# Mutating a nanobody against ribose 5-phosphate isomerase B

Target, ribose 5-phosphate isomerase B from a Candidatus Woesearchaeota archaeon: MKHIQGFIASDHRGFWLKDYLKHKYPLIDLGTFDDSKRVDYPDYAKKLCNLVKKENSKGILICGTGIGMSIAANRYKGIRAALCRDERDAEMARTHNDANVLVLAGDFIKGARADKIVEVFFKTRFSQETRHKNRIKKLG

Starting nanobody, numbered sequentially: QVQLVESGGGLVQAGGSLRLSCAASGSISSDNPMGWYRQAPGKQRELVAAIFSSGRTVYADSVKGRFTLSRDNAKNTVYLQMNSLKPEDTAVYYCNVITSSEYWGQGTQVTVSS

The two are predicted to dock like this:
């Protein structure tokens, strides 16, 4: 809990999962702030990714399937966004890929499962193995 | 239940300064991050500045170097010092307890004339 801090954003389809998570974890909410209006997920990916890079922090992006947020976030140099469906994905994203943005599918991921994914993502350290560092360097 | 009261807004000429205050009534732990958001007419609400329980501050690019966020935990109050104000800073400013999406204040209007 104390080590889980960063940024969170969603489109309208990820709103309720975002709302659930920010009630439990000290995440700075970047929007959307209203589930009644349709919004464009790339706008929120841009806002979050900029702050993740600038602050050398971690963030969470949520849309319906997570696919759009994953695509959008990975357009930003220095962002390594991982769409995680379970805690194993989150662990691997951190240990192997030094992922700094967690992407969640708001349509499919609920309550306690989201908690496990988030907690594993934020507490798992990058392995620092040379082979992983070299691969990450090739991503740019 | 927490209630938030923003104050300190007003009309100011470009280049001027304002100090916003956010006083929380009710039980807020110093462990709760707090932040300022703003919303201009026709635009979406956006983060301006936030302060974590550690004291670490985060600023939007548009205000960095001009705005300073501070926190007085004894008074349950967060301050936003706004210097070198620009017309594009015109908005209703809201404070928020970051760990609860439903604790918004009424907002305080800041109007910056050119």

All structures and outcomes here are a model's predictions, plausible but untested by experiment.

## Mutant 1

Q: The binder's Arg56, in CDR2, forms a salt bridge and a hydrogen bond with target Glu55, while Ser101, in CDR3, grazes target Lys22. What does Arg56Gln + Ser101Gly do?

A: Predicted binding is far weaker than for the starting design, and the model cannot place the mutant reliably. Neutral glutamine cannot form the salt bridge, though either mutation could be responsible.

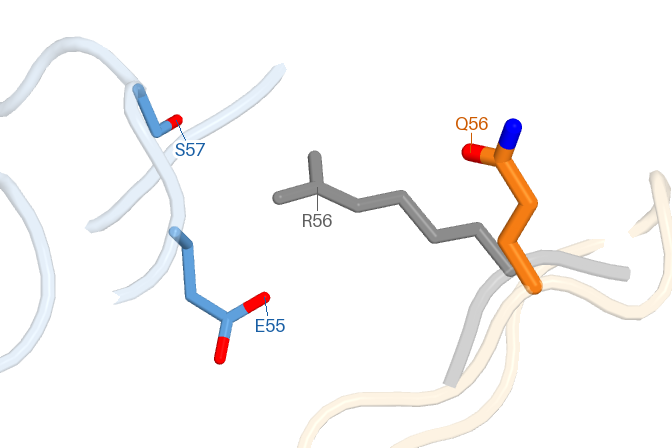
Arg56Gln beside target Glu55 and Ser57, with the old side chain gray, the new one orange and target residues blue. Only one of the repeated predictions is pictured each time, with dashes for its possible hydrogen bonds; the text counts only contacts that most of the models share.

## Mutant 2

Q: Binder Ala50 rests on target Ile28, Ile98 and Ser101 brush target Lys22, and Glu102 sits near the like-charged target Asp19. How does Ala50Ile + Ile98Met + Ser101Gln + Glu102Ile fare?

A: It comes out far behind in the prediction, with no dependable binding position. Isoleucine may crowd the space that alanine fitted, but the four mutations cannot be separated.

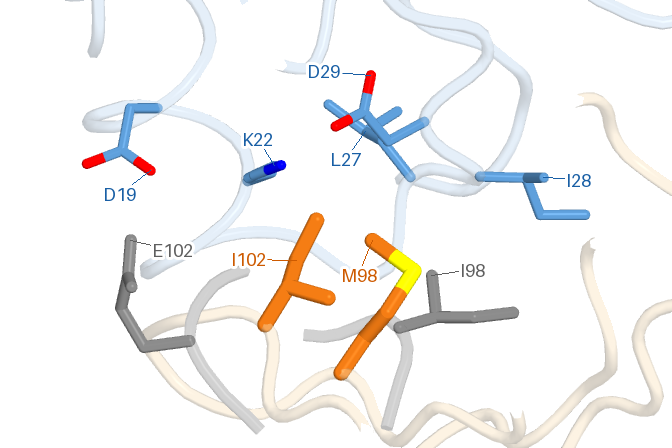
Ile98Met and Glu102Ile near target Asp19, Lys22 and Leu27.

## Mutant 3

Q: Binder Arg56 pairs with target Glu55, and nearby Val58 packs against that glutamate and target Phe7. What about Arg56His + Val58Asn?

A: Again predicted binding is much weaker and the placement uncertain. Histidine is mostly uncharged, and asparagine puts a polar group against an aromatic ring, so both may cost something.

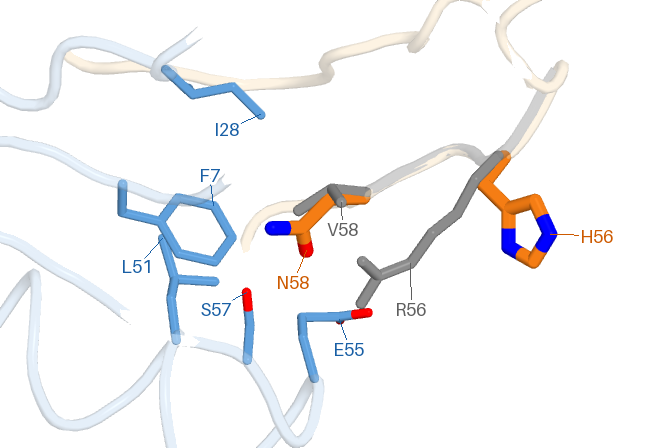
Arg56His and Val58Asn near target Phe7 and Glu55.

## Mutant 4

Q: What if Val58Gly alone removes the binder side chain lying against target Phe7 and Glu55?

A: The mutant falls far behind in the prediction and has no convincing pose. Glycine probably leaves a gap and loosens the binder's strand.

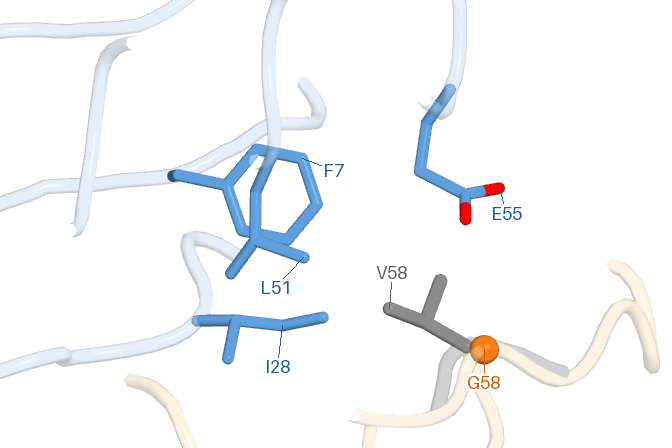
Val58Gly near target Phe7, Ile28, Leu51 and Glu55.

## Mutant 5

Q: How does Val58Tyr, a larger side chain facing the same target Phe7 and Glu55, compare?

A: Predicted binding is weaker, with the pose still unsettled. Since both shrinking and enlarging it hurt, this position seems to suit a compact hydrophobic residue. The starting design remains the best design so far.

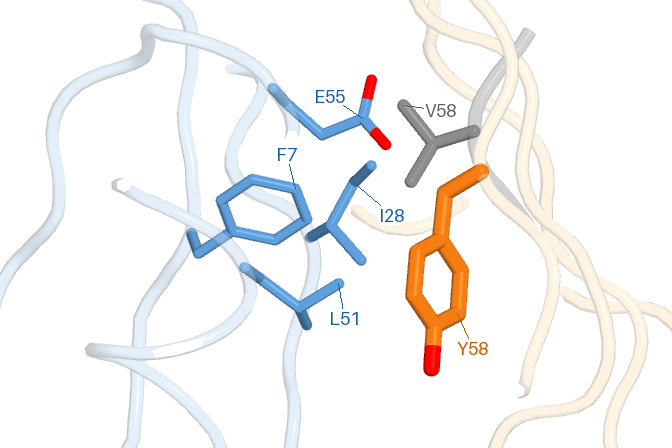
Val58Tyr near target Phe7, Ile28, Leu51 and Glu55.

## Mutant 6

Q: Binder Glu102, in CDR3, lies close to target Asp19, and both are negative. What follows from Glu102Thr?

A: This mutant comes out far ahead in the prediction and becomes the best design so far. Thr102 hydrogen-bonds to target His23 through both backbone and side chain, and binder Ile98 now packs on that histidine. Relieving the repulsion likely lets the loop settle there.

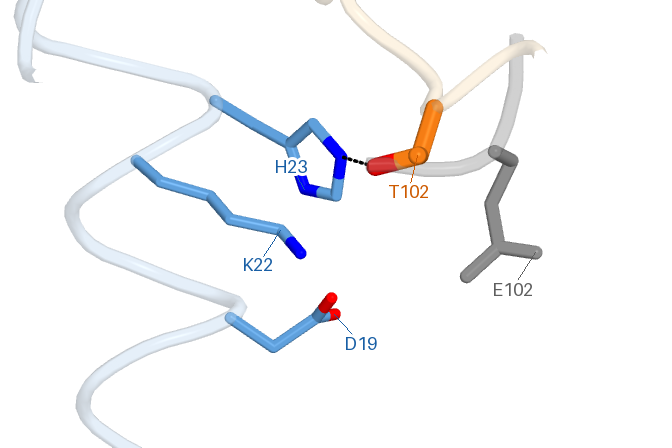
Glu102Thr near target Asp19, Lys22 and His23.

## Mutant 7

Q: With Thr102 in place, binder Arg56 still bridges to target Glu55, and Ser101 skims target His23. What does Arg56His + Ser101Leu bring?

A: Predicted binding is weaker. His56 hydrogen-bonds to Glu55 but forms no salt bridge, Leu101 adds little contact, and binder Thr102 loses its bonds to His23. Either loss could explain the drop.

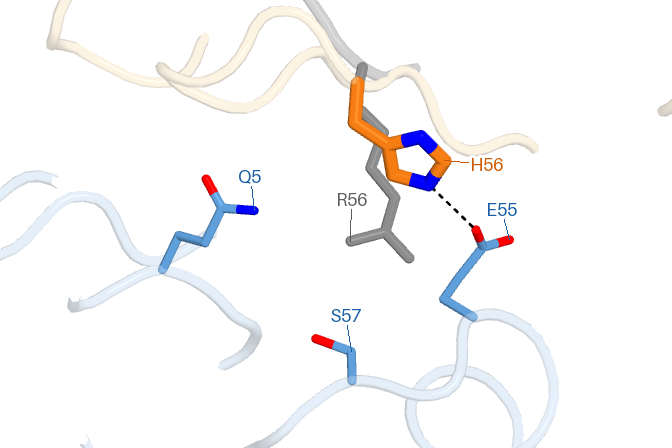
Arg56His near target Gln5, Glu55 and Ser57.

## Mutant 8

Q: Binder Arg56 holds target Glu55 by its charge and its backbone. What happens with Arg56Lys?

A: Predicted binding is about the same, so arginine stays. Lysine preserves both interactions and also packs on Glu55, suggesting that a long, positive side chain is what counts.

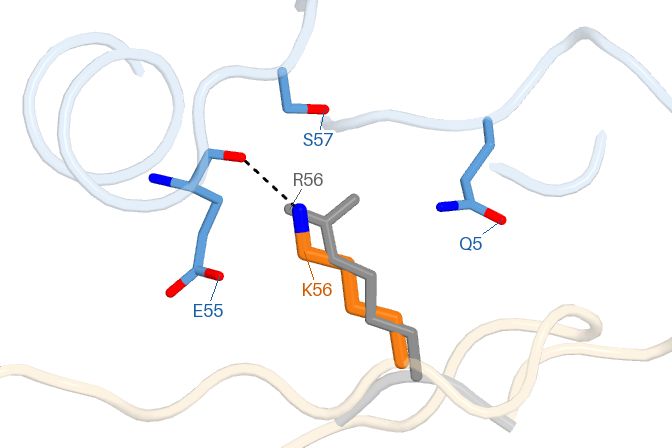
Arg56Lys near target Gln5, Glu55 and Ser57.

## Mutant 9

Q: Binder Ile98, in CDR3, packs against target Lys22 and His23. How does the polar substitution Ile98Gln do?

A: It comes out roughly level in the prediction and is not kept. Gln98 only brushes target Lys22, Leu27 and Asp29, and binder Phe52 slips off target Phe7. Isoleucine's packing appears dispensable.

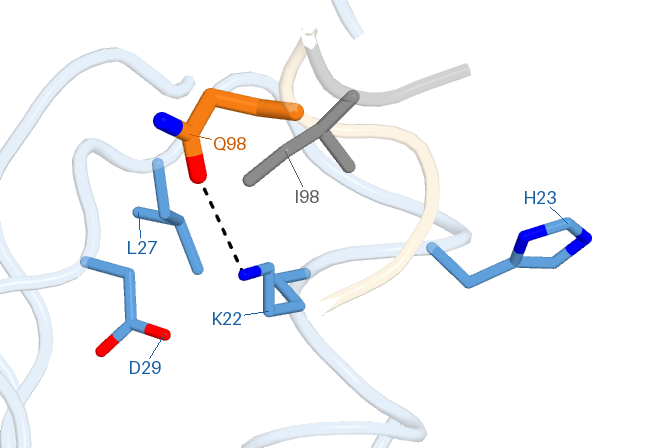
Ile98Gln near target Lys22, His23, Leu27 and Asp29.

## Mutant 10

Q: Four binder residues make only light contact with the target: Thr57 with Glu55, Tyr59 with Leu51 and Lys54, and Thr99 and Ser100 with His23. What comes of Thr57Val + Tyr59Met + Thr99Ile + Ser100Gly?

A: The prediction puts it behind. The Met59 backbone hydrogen-bonds to target Lys54, but Val57 has no lasting contact, and Ile99 and Gly100 remain peripheral. Binder Thr102 loses both bonds to His23, perhaps because the loop changes shape.

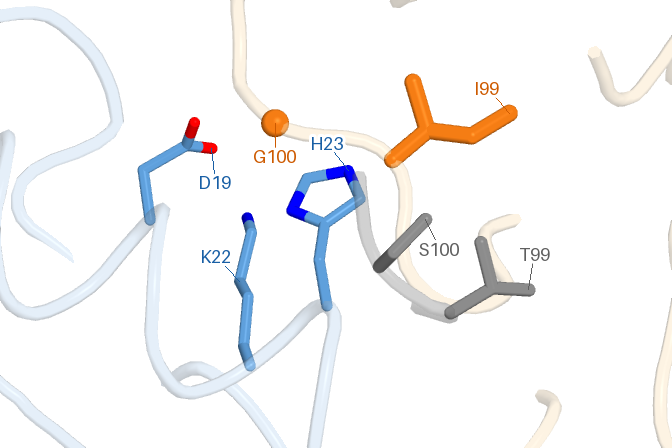
Thr99Ile and Ser100Gly near target Asp19, Lys22 and His23.

## Mutant 11

Q: Binder Arg56 is paired with target Glu55, and Thr99 grazes target His23. Where does Arg56Asp + Thr99Pro land?

A: Predicted binding is far weaker, and the nanobody shifts position. Asp56 leaves Glu55, plausibly repelled by it. Pro99 packs on His23, but binder Ile98 loses its packing there and Thr102 loses a hydrogen bond, so both mutations are suspects.

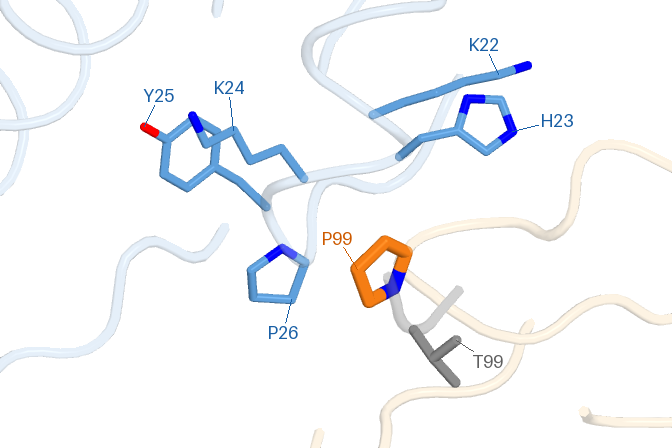
Thr99Pro near target Lys22, His23 and Pro26.

## Mutant 12

Q: Binder Ser100 makes only glancing contact with target His23. What is the effect of Ser100Glu?

A: It comes out behind in the prediction. Glu100 touches His23 just as lightly, so the contacts do not explain the decline.

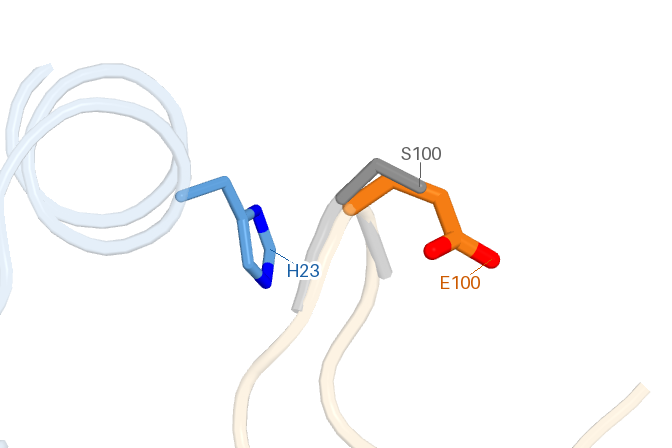
Ser100Glu beside target His23.

## Mutant 13

Q: In CDR2, binder Phe52 covers target Gln5, Gly6, Phe7 and Ile28, while Ser53 has no steady partner. In CDR3, Ile98 packs on target Lys22 and His23, and Thr99 brushes His23. What does Phe52Tyr + Ser53Pro + Ile98Gln + Thr99Ala do?

A: Predicted binding is stronger, making this the best design so far. Tyr52 hydrogen-bonds to the Gly6 backbone and trades Phe7 for target Pro26, which Pro53 also touches. Gln98 bonds to the backbone of target Leu27 and Asp29, while Ala99 stays marginal. Binder Gln44 and Thr102 gain hydrogen bonds to target Lys47 and Lys22, respectively.

Satisfying exposed backbone groups may help. Ile98Gln made little difference alone, so the gain probably needs at least one of the other mutations.

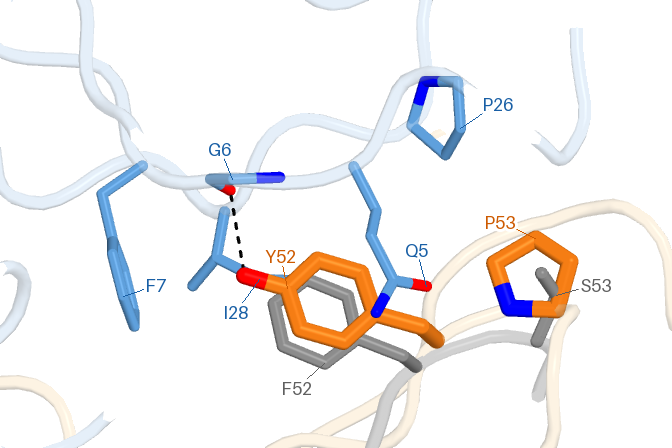
Phe52Tyr and Ser53Pro near target Gln5, Gly6, Phe7, Pro26 and Ile28.

## Mutant 14

Q: Binder Pro33, in CDR1, lies against target Pro26 and Ile28, and Ser54 hydrogen-bonds to target Gln5. How does Pro33Ile + Ser54Thr perform?

A: It comes out ahead in the prediction and takes over as the best design so far. Ile33 adds target Leu27 to its contacts, Thr54 retains the Gln5 bond, and binder Val58 now packs on Ile28, although Gln44 releases target Lys47. Fuller hydrophobic packing is a likely reason, but neither mutation is tested alone.

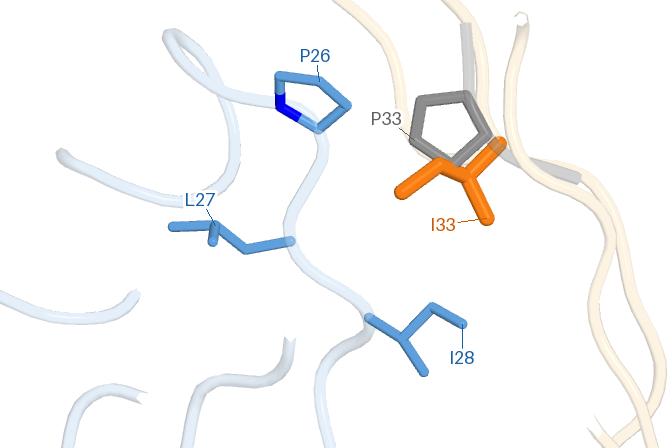
Pro33Ile near target Pro26, Leu27 and Ile28.

## Mutant 15

Q: Binder Ile33 and Tyr52 cover the target around Pro26 and Ile28, Arg56 pairs with target Glu55, and Thr102 bonds to target His23. What results from Ile33Tyr + Tyr52Lys + Arg56Gln + Thr102Asp?

A: Predicted binding is much weaker. Tyr33 and Lys52 pack only on Ile28, Gln56 scarcely reaches Glu55, and binder Pro53 and Thr54 lose their partners. Asp102 keeps the His23 bonds and gains a salt bridge to target Lys22, but sits near target Asp19 and Asp29. Lost contacts and renewed repulsion may both contribute.

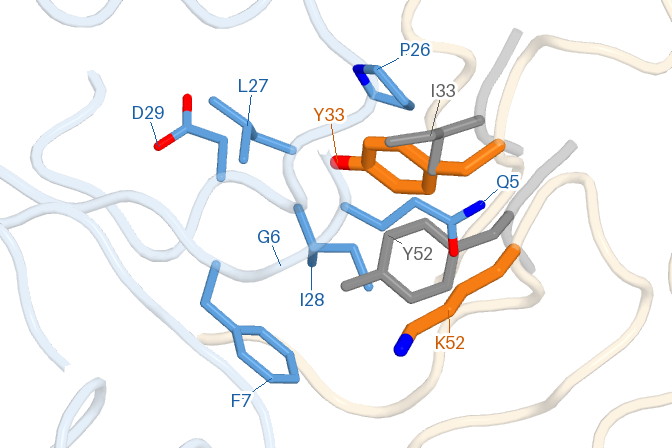
Ile33Tyr and Tyr52Lys near target Gln5, Gly6, Pro26 and Ile28.

## Mutant 16

Q: Binder Ala99 lightly touches target Lys22 and His23. What does Ala99Ser change?

A: Predicted binding is essentially unchanged, and alanine stays. Serine is equally peripheral. Elsewhere, target Lys54 gains a hydrogen bond from the binder's Tyr59 backbone but also a like-charged neighbor, binder Lys64.

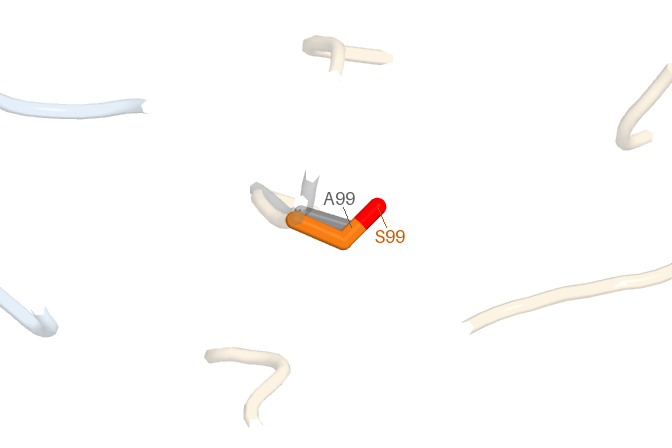
Ala99Ser, with no target residue close enough to be drawn.

## What the predictions favor

The best design overall is mutant 14, with far stronger predicted binding than the start and a confidently modelled interface. It carries Pro33Ile + Phe52Tyr + Ser53Pro + Ser54Thr + Ile98Gln + Thr99Ala + Glu102Thr.

Final sequence: QVQLVESGGGLVQAGGSLRLSCAASGSISSDNIMGWYRQAPGKQRELVAAIYPTGRTVYADSVKGRFTLSRDNAKNTVYLQMNSLKPEDTAVYYCNVQASSTYWGQGTQVTVSS

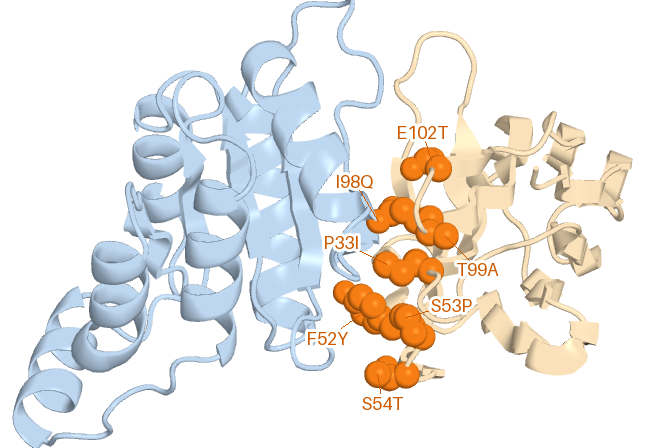
The final complex, with the target pale blue, the binder pale orange and side chains that differ from the start as orange spheres.

The predictions favor close hydrophobic packing on target Phe7, Pro26 and Ile28, supplied by binder Ile33, Ala50, Tyr52, Pro53 and a compact Val58. Around this patch, Tyr52 and Gln98 bond to the target's backbone, though their individual worth is unresolved. Binder position 56 suits arginine or lysine opposite target Glu55. At 102, small, neutral threonine bonding to target His23 gives the clearest single gain.

The binder's framework contributes too, although it is never varied: Tyr37, Arg45 and Trp104 surround target Phe33, Leu47 lies on target Ile28 and Leu30, and Asp61 pairs with target Lys54.

The predictions argue against glycine or tyrosine at binder position 58, glutamate at 100 or 102, and combinations that remove the positive charge at 56 or pull Thr102 away from target His23.